# Fitting an antibody to an Arf-GAP domain-containing protein

How does an antibody grip a surface where greasy side chains sit beside exposed backbone and negative charge? The hydrophobic parts need covering, while polar groups need partners to replace the water they lose. That is the problem at this site on an Arf-GAP domain-containing protein from Filibacter tadaridae.

Target sequence: MVPISIEAFVNKHCKNNPGENPNQLRKNLKQVVKDKKNGETCHNCGQEIWAIGSAVAYQGCFSCLTGEADSSGDYEISEVCWS

Starting antibody Fv: VH: EVQLQQSGPELVKPGASVKMSCKASGYTFAYYIMHWVKQKPGQGLEWIGYINLLFDRTKYNEKFKGKATLTSDKSSSTAYMELSSLTSEDSAVYYCARNTHLDYWGQGTLVTVSA VL: DIVMTQSPATLSVTPGDRVSLSCRASQSVGNYLHWYRQKSHESPRLLIKYASKLASGIPSRFSGSGSGSDFTLSINSVEPEDVGVYYCQNSYSSPYTFGSGTKLEIK

Every structure here is computed, and every statement about binding is inferred from those models, with nothing measured. Numbering runs sequentially along each chain. Antibody residues are marked heavy or light, and all others belong to the target.

At the start, the heavy chain covers Trp50, Ala57, Tyr58 and Thr66, the light chain lies against Cys45, Ser63 and Ala69, and both reach Glu68. Each variant is built on and compared with the template, the best design so far.

## The heavy-chain loops near Leu65

What does heavy L54I/T100N do to the starting design?

Prediction: The pair is expected to enhance affinity. Heavy Ile54 keeps leucine's contact with Ala57 and adds Leu65, while heavy Phe55 picks up Val56. Heavy Asn100 stays against Gly67 but lacks threonine's hydrogen bond to the Ser63 backbone. Wider hydrophobic coverage may outweigh that loss, though neither edit is tested alone. Both enter the template.

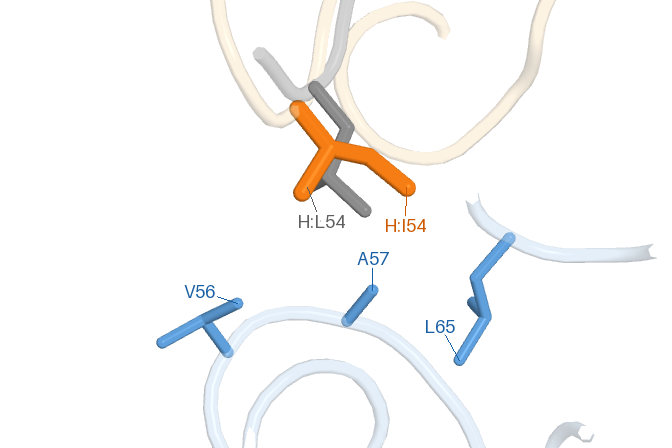
Heavy L54I beside Val56, Ala57 and Leu65, with the old side chain gray, the new one orange and target residues blue. Only one of the repeated predictions is pictured each time, with dashes for its possible hydrogen bonds; the text follows the consensus of the predictions, so the two can differ.

What happens when heavy N52Q/I54F lengthens an amide and adds a ring?

Prediction: The modelled interface deteriorates. Heavy Asn52 hydrogen-bonds to the backbone of Leu65 and Thr66, whereas glutamine only grazes them. Heavy Phe54 holds Leu65 but lets go of Ala57. In this template, the larger pair seems to seat poorly.

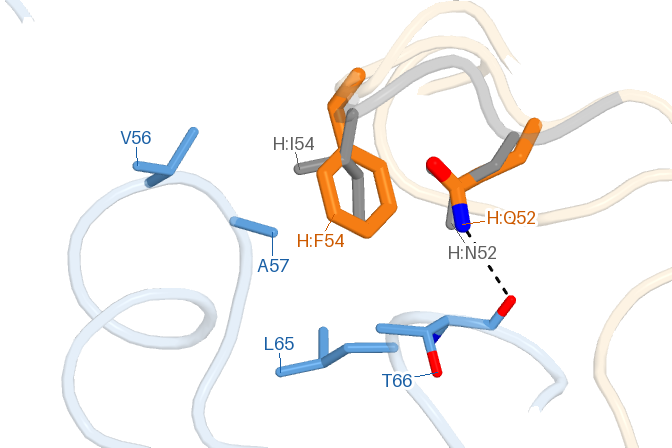
Heavy I54F and N52Q with Val56, Ala57, Leu65 and Thr66.

## The stretch from Ser63 to Ala69

How does heavy K59T/light Y96S fare?

Prediction: Binding is predicted to diminish sharply. Heavy Lys59 forms a salt bridge with Glu68, and light Tyr96 hydrogen-bonds to Glu68 and the Gly67 backbone. Neither short replacement keeps a steady contact. Heavy Arg57 now pairs with Glu68, apparently without making up the loss.

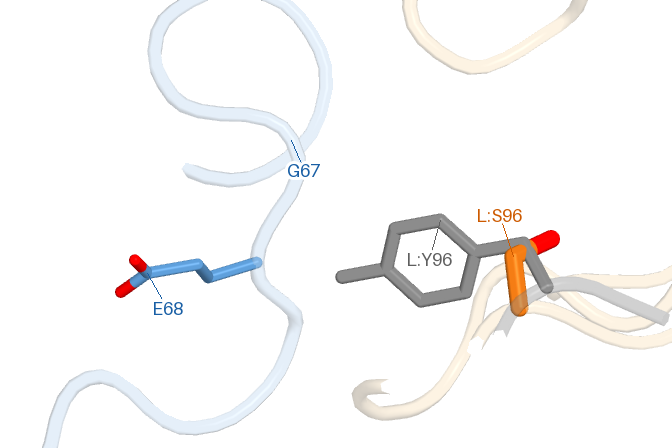
Light Y96S near Gly67 and Glu68.

What follows from heavy I33Q/F55P?

Prediction: Expected affinity falls steeply. Heavy Gln33 retains isoleucine's packing on Thr66 and adds hydrogen bonds to the Cys64 and Leu65 backbone. However, heavy Pro55 touches Thr66 in place of Trp50 and Val56, and heavy Ile54 loses Ala57 and Leu65. Uncovering this hydrophobic patch probably costs more than the new bonds repay.

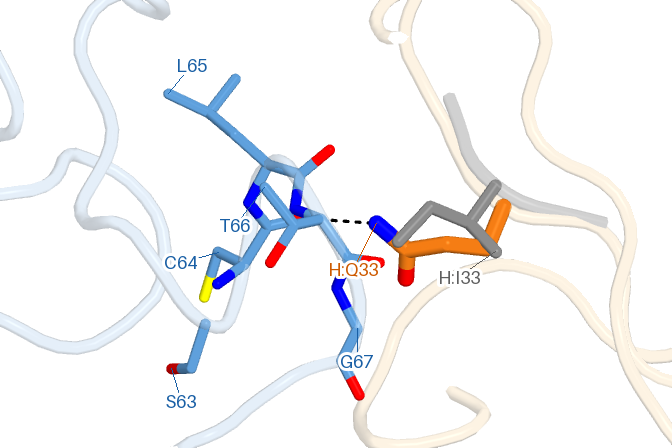
Heavy I33Q alongside Ser63, Cys64, Leu65, Thr66 and Gly67.

What about the smaller polar residues of heavy I33S/light Y32N?

Prediction: These edits are expected to reduce affinity. Heavy Ser33 gives up packing on Thr66 and only brushes Gly67. Light Tyr32 lies against Ser63 and Ala69 and hydrogen-bonds to Gln47, but asparagine scarcely reaches the surface. Both replacements appear to leave space unfilled.

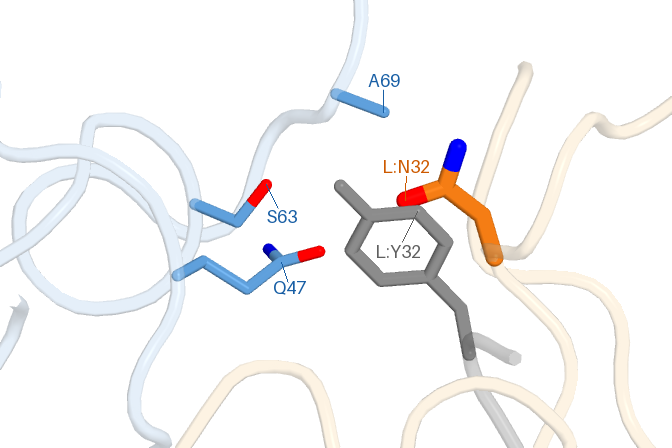
Light Y32N near Gln47, Ser63 and Ala69.

## The hydrophobic patch and the heavy CDR3 loop

How does the site respond to the added bulk of heavy F55W/N100R?

Prediction: The modelled interface deteriorates badly. Heavy Trp55 keeps Trp50 but trades Val56 for Gly53. Heavy Arg100 spreads beyond Gly67 to Ser63, Cys64 and Glu68, and bonds to the Gly67 backbone, while heavy His101 loses Asn44. Contacts alone do not explain the drop, though confining a charged group here could be costly.

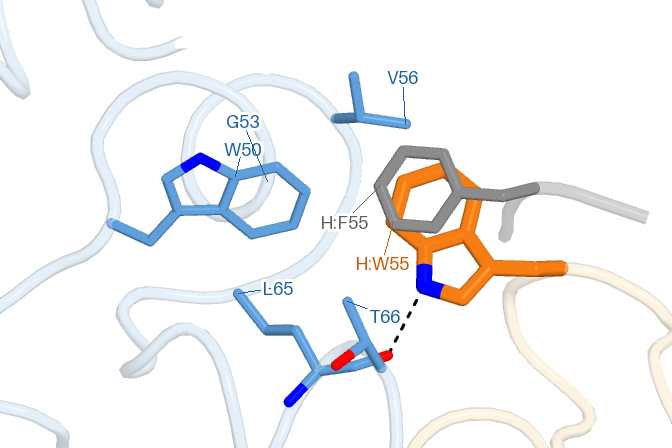
Heavy F55W among Trp50, Gly53, Val56, Leu65 and Thr66.

Where does heavy Y31W/light Y96N leave the design?

Prediction: Expected affinity is about unchanged, and the template stays. Heavy Trp31 extends tyrosine's Ala57 contact to Tyr58, while light Asn96 loses the hydrogen bonds to Gly67 and Glu68. A gain may offset a loss, or light Tyr96 may be dispensable while heavy Lys59 remains.

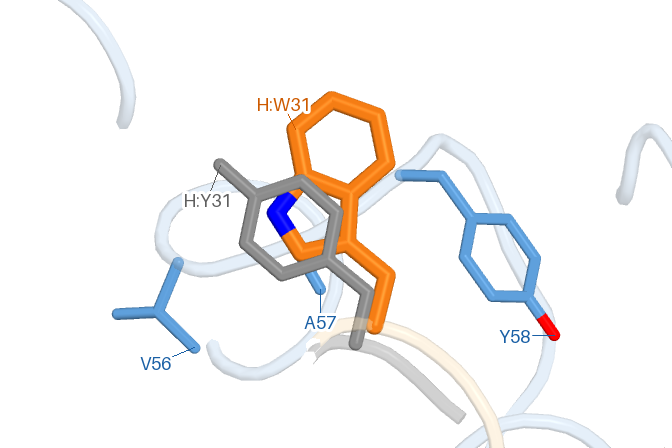
Heavy Y31W beside Val56, Ala57 and Tyr58.

What does heavy N99G/N100R do within the CDR3 loop?

Prediction: It is predicted to diminish binding greatly. Heavy Asn99 has only glancing contacts, and glycine has no steady ones. Heavy Arg100 adds packing on Ser63 and Cys64 and a bond to the Ser63 backbone, but heavy Ile33 loses Thr66 and light Tyr32 loses Ser63. Arginine may crowd its neighbors, and glycine may loosen the loop.

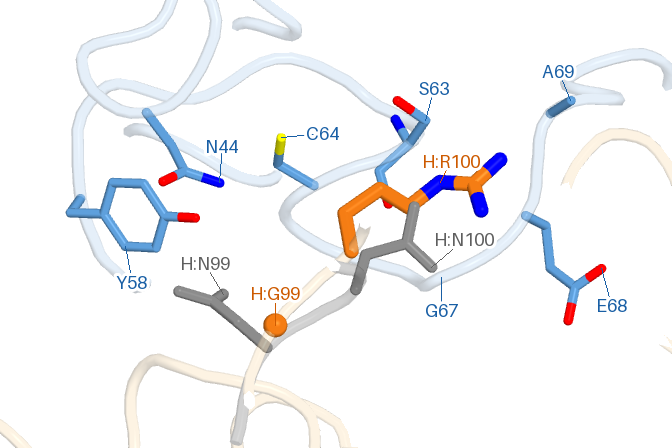
Heavy N100R and N99G with Asn44, Tyr58, Ser63, Cys64, Gly67, Glu68 and Ala69.

What if heavy F55M/light Y32L swaps rings for aliphatic chains?

Prediction: Expected affinity drops dramatically. The original rings cover Trp50 and Val56 on one side and Ser63 and Ala69 on the other. The variant settles into no reliable binding position, so its contacts cannot be interpreted. Hydrophobicity alone may not substitute for a broad, rigid face.

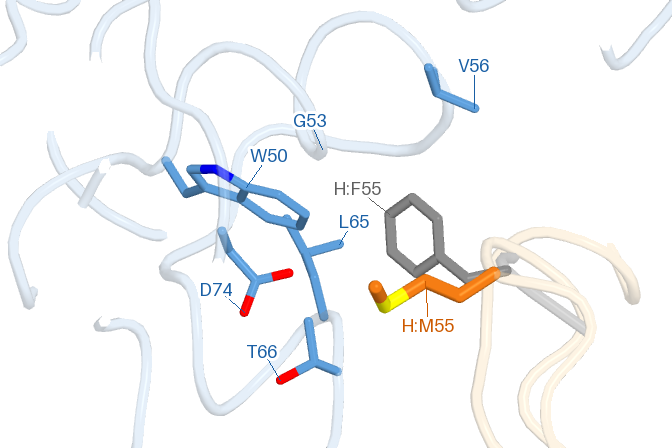
Heavy F55M with Trp50, Gly53, Val56, Leu65, Thr66 and Asp74.

And what of the aromatic pair heavy F55Y/N100F?

Prediction: The modelled interface holds roughly level, leaving the template in place. Heavy Tyr55 keeps Trp50 and exchanges Val56 for Leu65 and Thr66. Heavy Phe100 adds Ser63 and Glu68 to its Gly67 contact, while light Tyr32 loses Gln47 and Ser63. Bulk at heavy position 100 thus seems tolerable in this uncharged form.

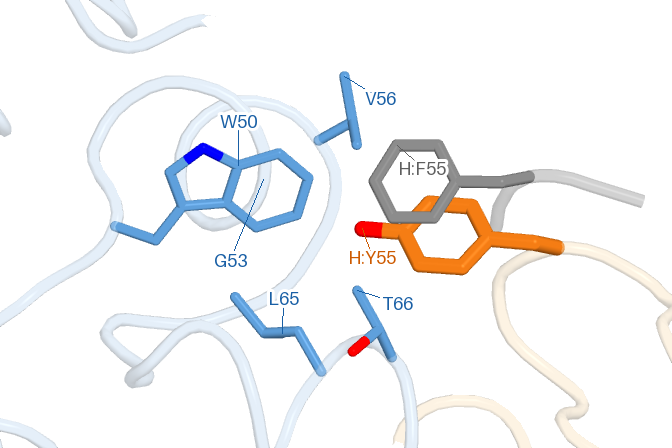
Heavy F55Y among Trp50, Gly53, Val56, Leu65 and Thr66.

## Around the rim

What comes of heavy I54L/K59E, a return to leucine plus a charge reversal?

Prediction: The combination is predicted to diminish binding. Heavy Leu54 retains Ala57 but loses Leu65. Heavy Glu59 replaces the salt bridge with a negative charge close to Glu68. Repulsion is a plausible cause, even with heavy Arg57 stepping in, but the thinner packing could contribute.

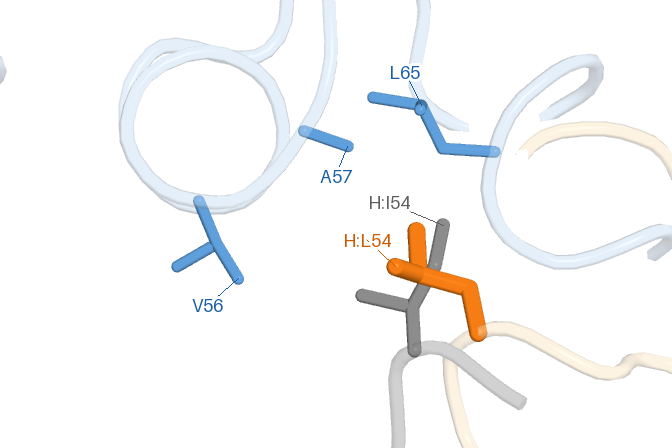
Heavy I54L beside Val56, Ala57 and Leu65.

How does heavy Y32F/light K53L, which removes polar groups, compare?

Prediction: Little change in affinity is expected, and neither edit is kept. Heavy Phe32 rests on Tyr58 as tyrosine does. Light Leu53 still packs against Cys45 but cannot make lysine's hydrogen bond to its backbone. Packing appears to be the main job at both positions.

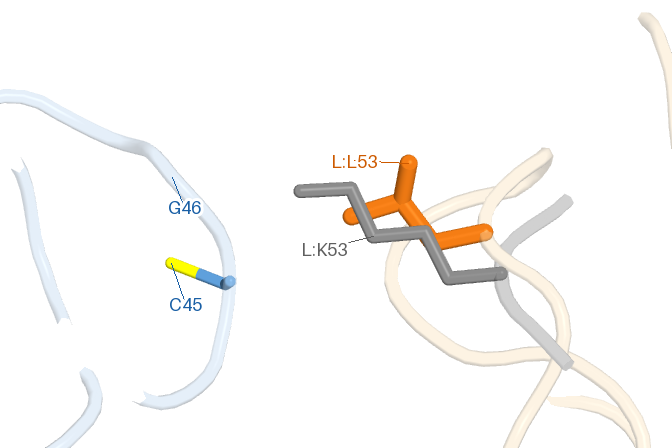
Light K53L next to Cys45 and Gly46.

What is the effect of heavy Y31H/H101P?

Prediction: The modelled interface improves. Heavy His31 keeps the Ala57 contact, and heavy Pro101 has less contact with Asn44 than histidine does. The gains lie next door: heavy Asn99 hydrogen-bonds to Tyr58, and heavy Asn100 bonds to the Ser63 backbone and, through its own backbone, to Asn44. Heavy Asn52 loses its Thr66 bond and light Tyr32 its Gln47 bond. Proline may brace the loop in a useful shape, although its effect is not isolated. This variant becomes the template.

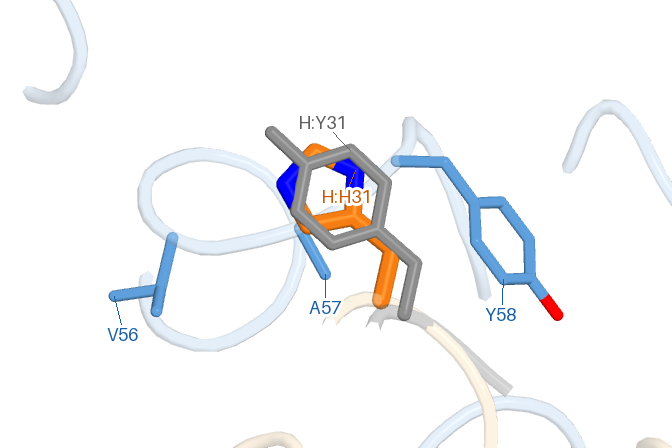
Heavy Y31H beside Val56, Ala57 and Tyr58.

## The light chain beside Ser63

What happens when light Y32V/S91F removes one ring and introduces another?

Prediction: This is expected to reduce affinity substantially. Light Phe91 packs on Gly67, which serine only skims, but light Val32 loses Ser63 and Ala69. Heavy Asn100 and light Tyr50 also lose hydrogen bonds to Ser63, suggesting that the arrangement around that residue comes apart.

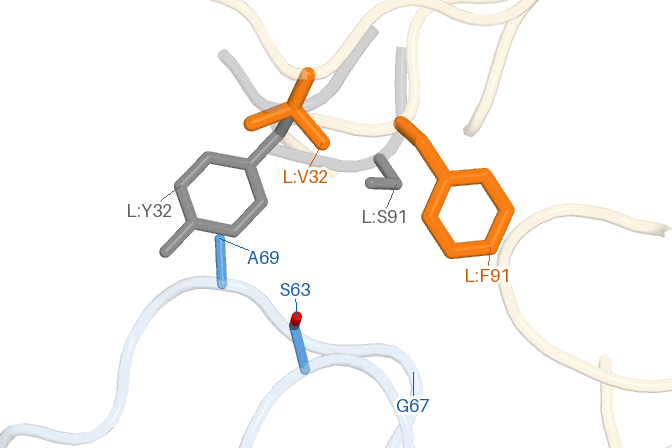
Light Y32V and S91F with Ser63, Gly67 and Ala69.

How does light Y32R/Y96F turn out?

Prediction: The modelled interface deteriorates severely. Light Arg32 trades tyrosine's packing on Ser63 and Ala69 for faint contacts around Cys45 and Cys64. Light Phe96 touches Gly67 but has no hydroxyl for Glu68, and heavy Asn100 loses a bond to Ser63. A long, flexible chain seems a poor stand-in for the light Tyr32 ring.

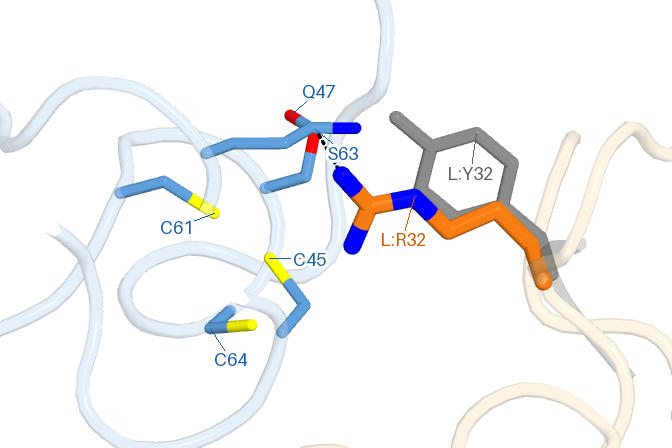
Light Y32R near Cys45, Gln47, Cys61, Ser63 and Cys64, with the old binder laid onto the new pose.

## Both chains around Leu65 and Glu68

What does heavy N52Q/I54F do on the current template?

Prediction: Here the pair is predicted to boost binding. Heavy Gln52 packs on Thr66 and hydrogen-bonds to its backbone, replacing asparagine's bond to Leu65. Heavy Phe54 keeps Ala57 and Leu65 and adds Val56. The same edits fare worse before heavy Y31H/H101P, so that change probably alters how these larger side chains meet the target. Both join the template.

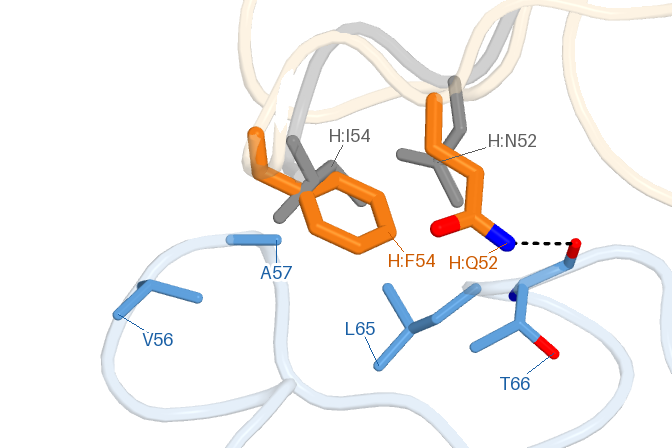
Heavy I54F and N52Q with Val56, Ala57, Leu65 and Thr66.

What results from light Y32T/Y96D?

Prediction: Expected affinity declines. Light Thr32 makes only slight contact with Ser63 and Ala69. Light Asp96 loses the hydrogen bond to Glu68 and brings a negative charge to an acidic region. Light Tyr92 regains Ala69, seemingly too little to compensate.

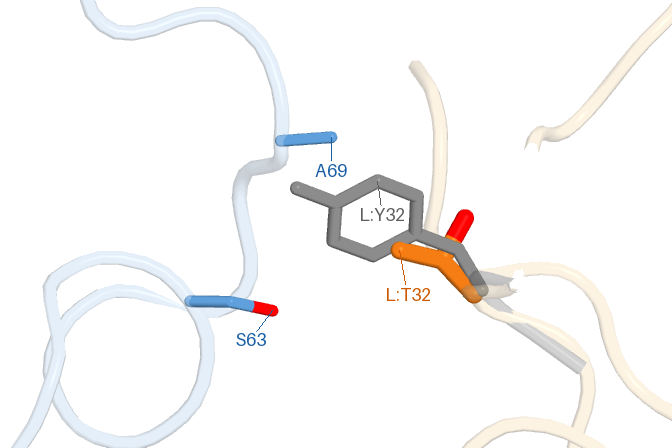
Light Y32T near Ser63 and Ala69.

How does heavy F54W/N100G compare?

Prediction: It is predicted to diminish binding markedly. Heavy Trp54 keeps phenylalanine's contacts and adds Thr66, but heavy Phe55 loses Trp50 and heavy Arg57 loses a salt bridge with Asp74. Heavy Gly100 exchanges asparagine's bonds to Asn44 and Ser63 for a backbone bond with Cys64. Either a crowded patch or the missing side chain could be responsible.

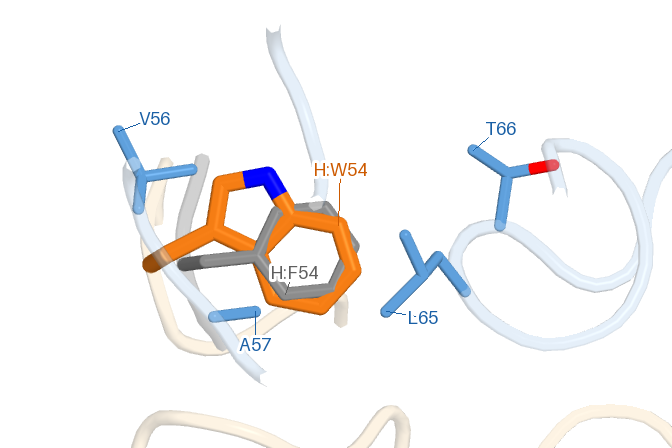
Heavy F54W beside Val56, Ala57, Leu65 and Thr66.

## What this target wants

The best design carries heavy Y31H/N52Q/L54F/T100N/H101P and an unchanged light chain. Its interface is confidently modelled, and its predicted binding is far better than at the start.

Final antibody Fv: VH: EVQLQQSGPELVKPGASVKMSCKASGYTFAHYIMHWVKQKPGQGLEWIGYIQLFFDRTKYNEKFKGKATLTSDKSSSTAYMELSSLTSEDSAVYYCARNNPLDYWGQGTLVTVSA VL: DIVMTQSPATLSVTPGDRVSLSCRASQSVGNYLHWYRQKSHESPRLLIKYASKLASGIPSRFSGSGSGSDFTLSINSVEPEDVGVYYCQNSYSSPYTFGSGTKLEIK

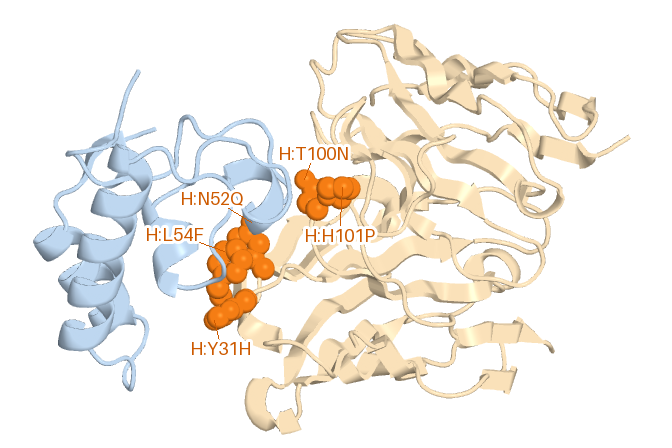
The final complex, with the target pale blue, the binder pale orange and side chains that differ from the start as orange spheres.

The predictions favor hydrophobic cover over Trp50, Val56, Ala57 and Leu65, best supplied by phenylalanines at heavy positions 54 and 55. Beside them, they favor amides for hydrogen bonding: heavy Gln52 at Thr66, heavy Asn99 at Tyr58 and heavy Asn100 at Asn44 and Ser63. The preference for heavy Gln52 and Phe54 appears only with heavy His31 and Pro101 present.

Glu68 is best met by the positive charge of heavy Lys59, supported by the hydroxyls of heavy Tyr50 and light Tyr96. Around Ser63, the models favor keeping light Tyr32 and Tyr50, and every variant replacing light Tyr32 fares worse. Heavy position 32 and light position 53 seem to need only packing.

The predictions argue against acidic residues near Glu68, arginine or glycine at heavy position 100, and proline, methionine or tryptophan at heavy position 55. Since all edits come in pairs, these remain inferences about individual residues.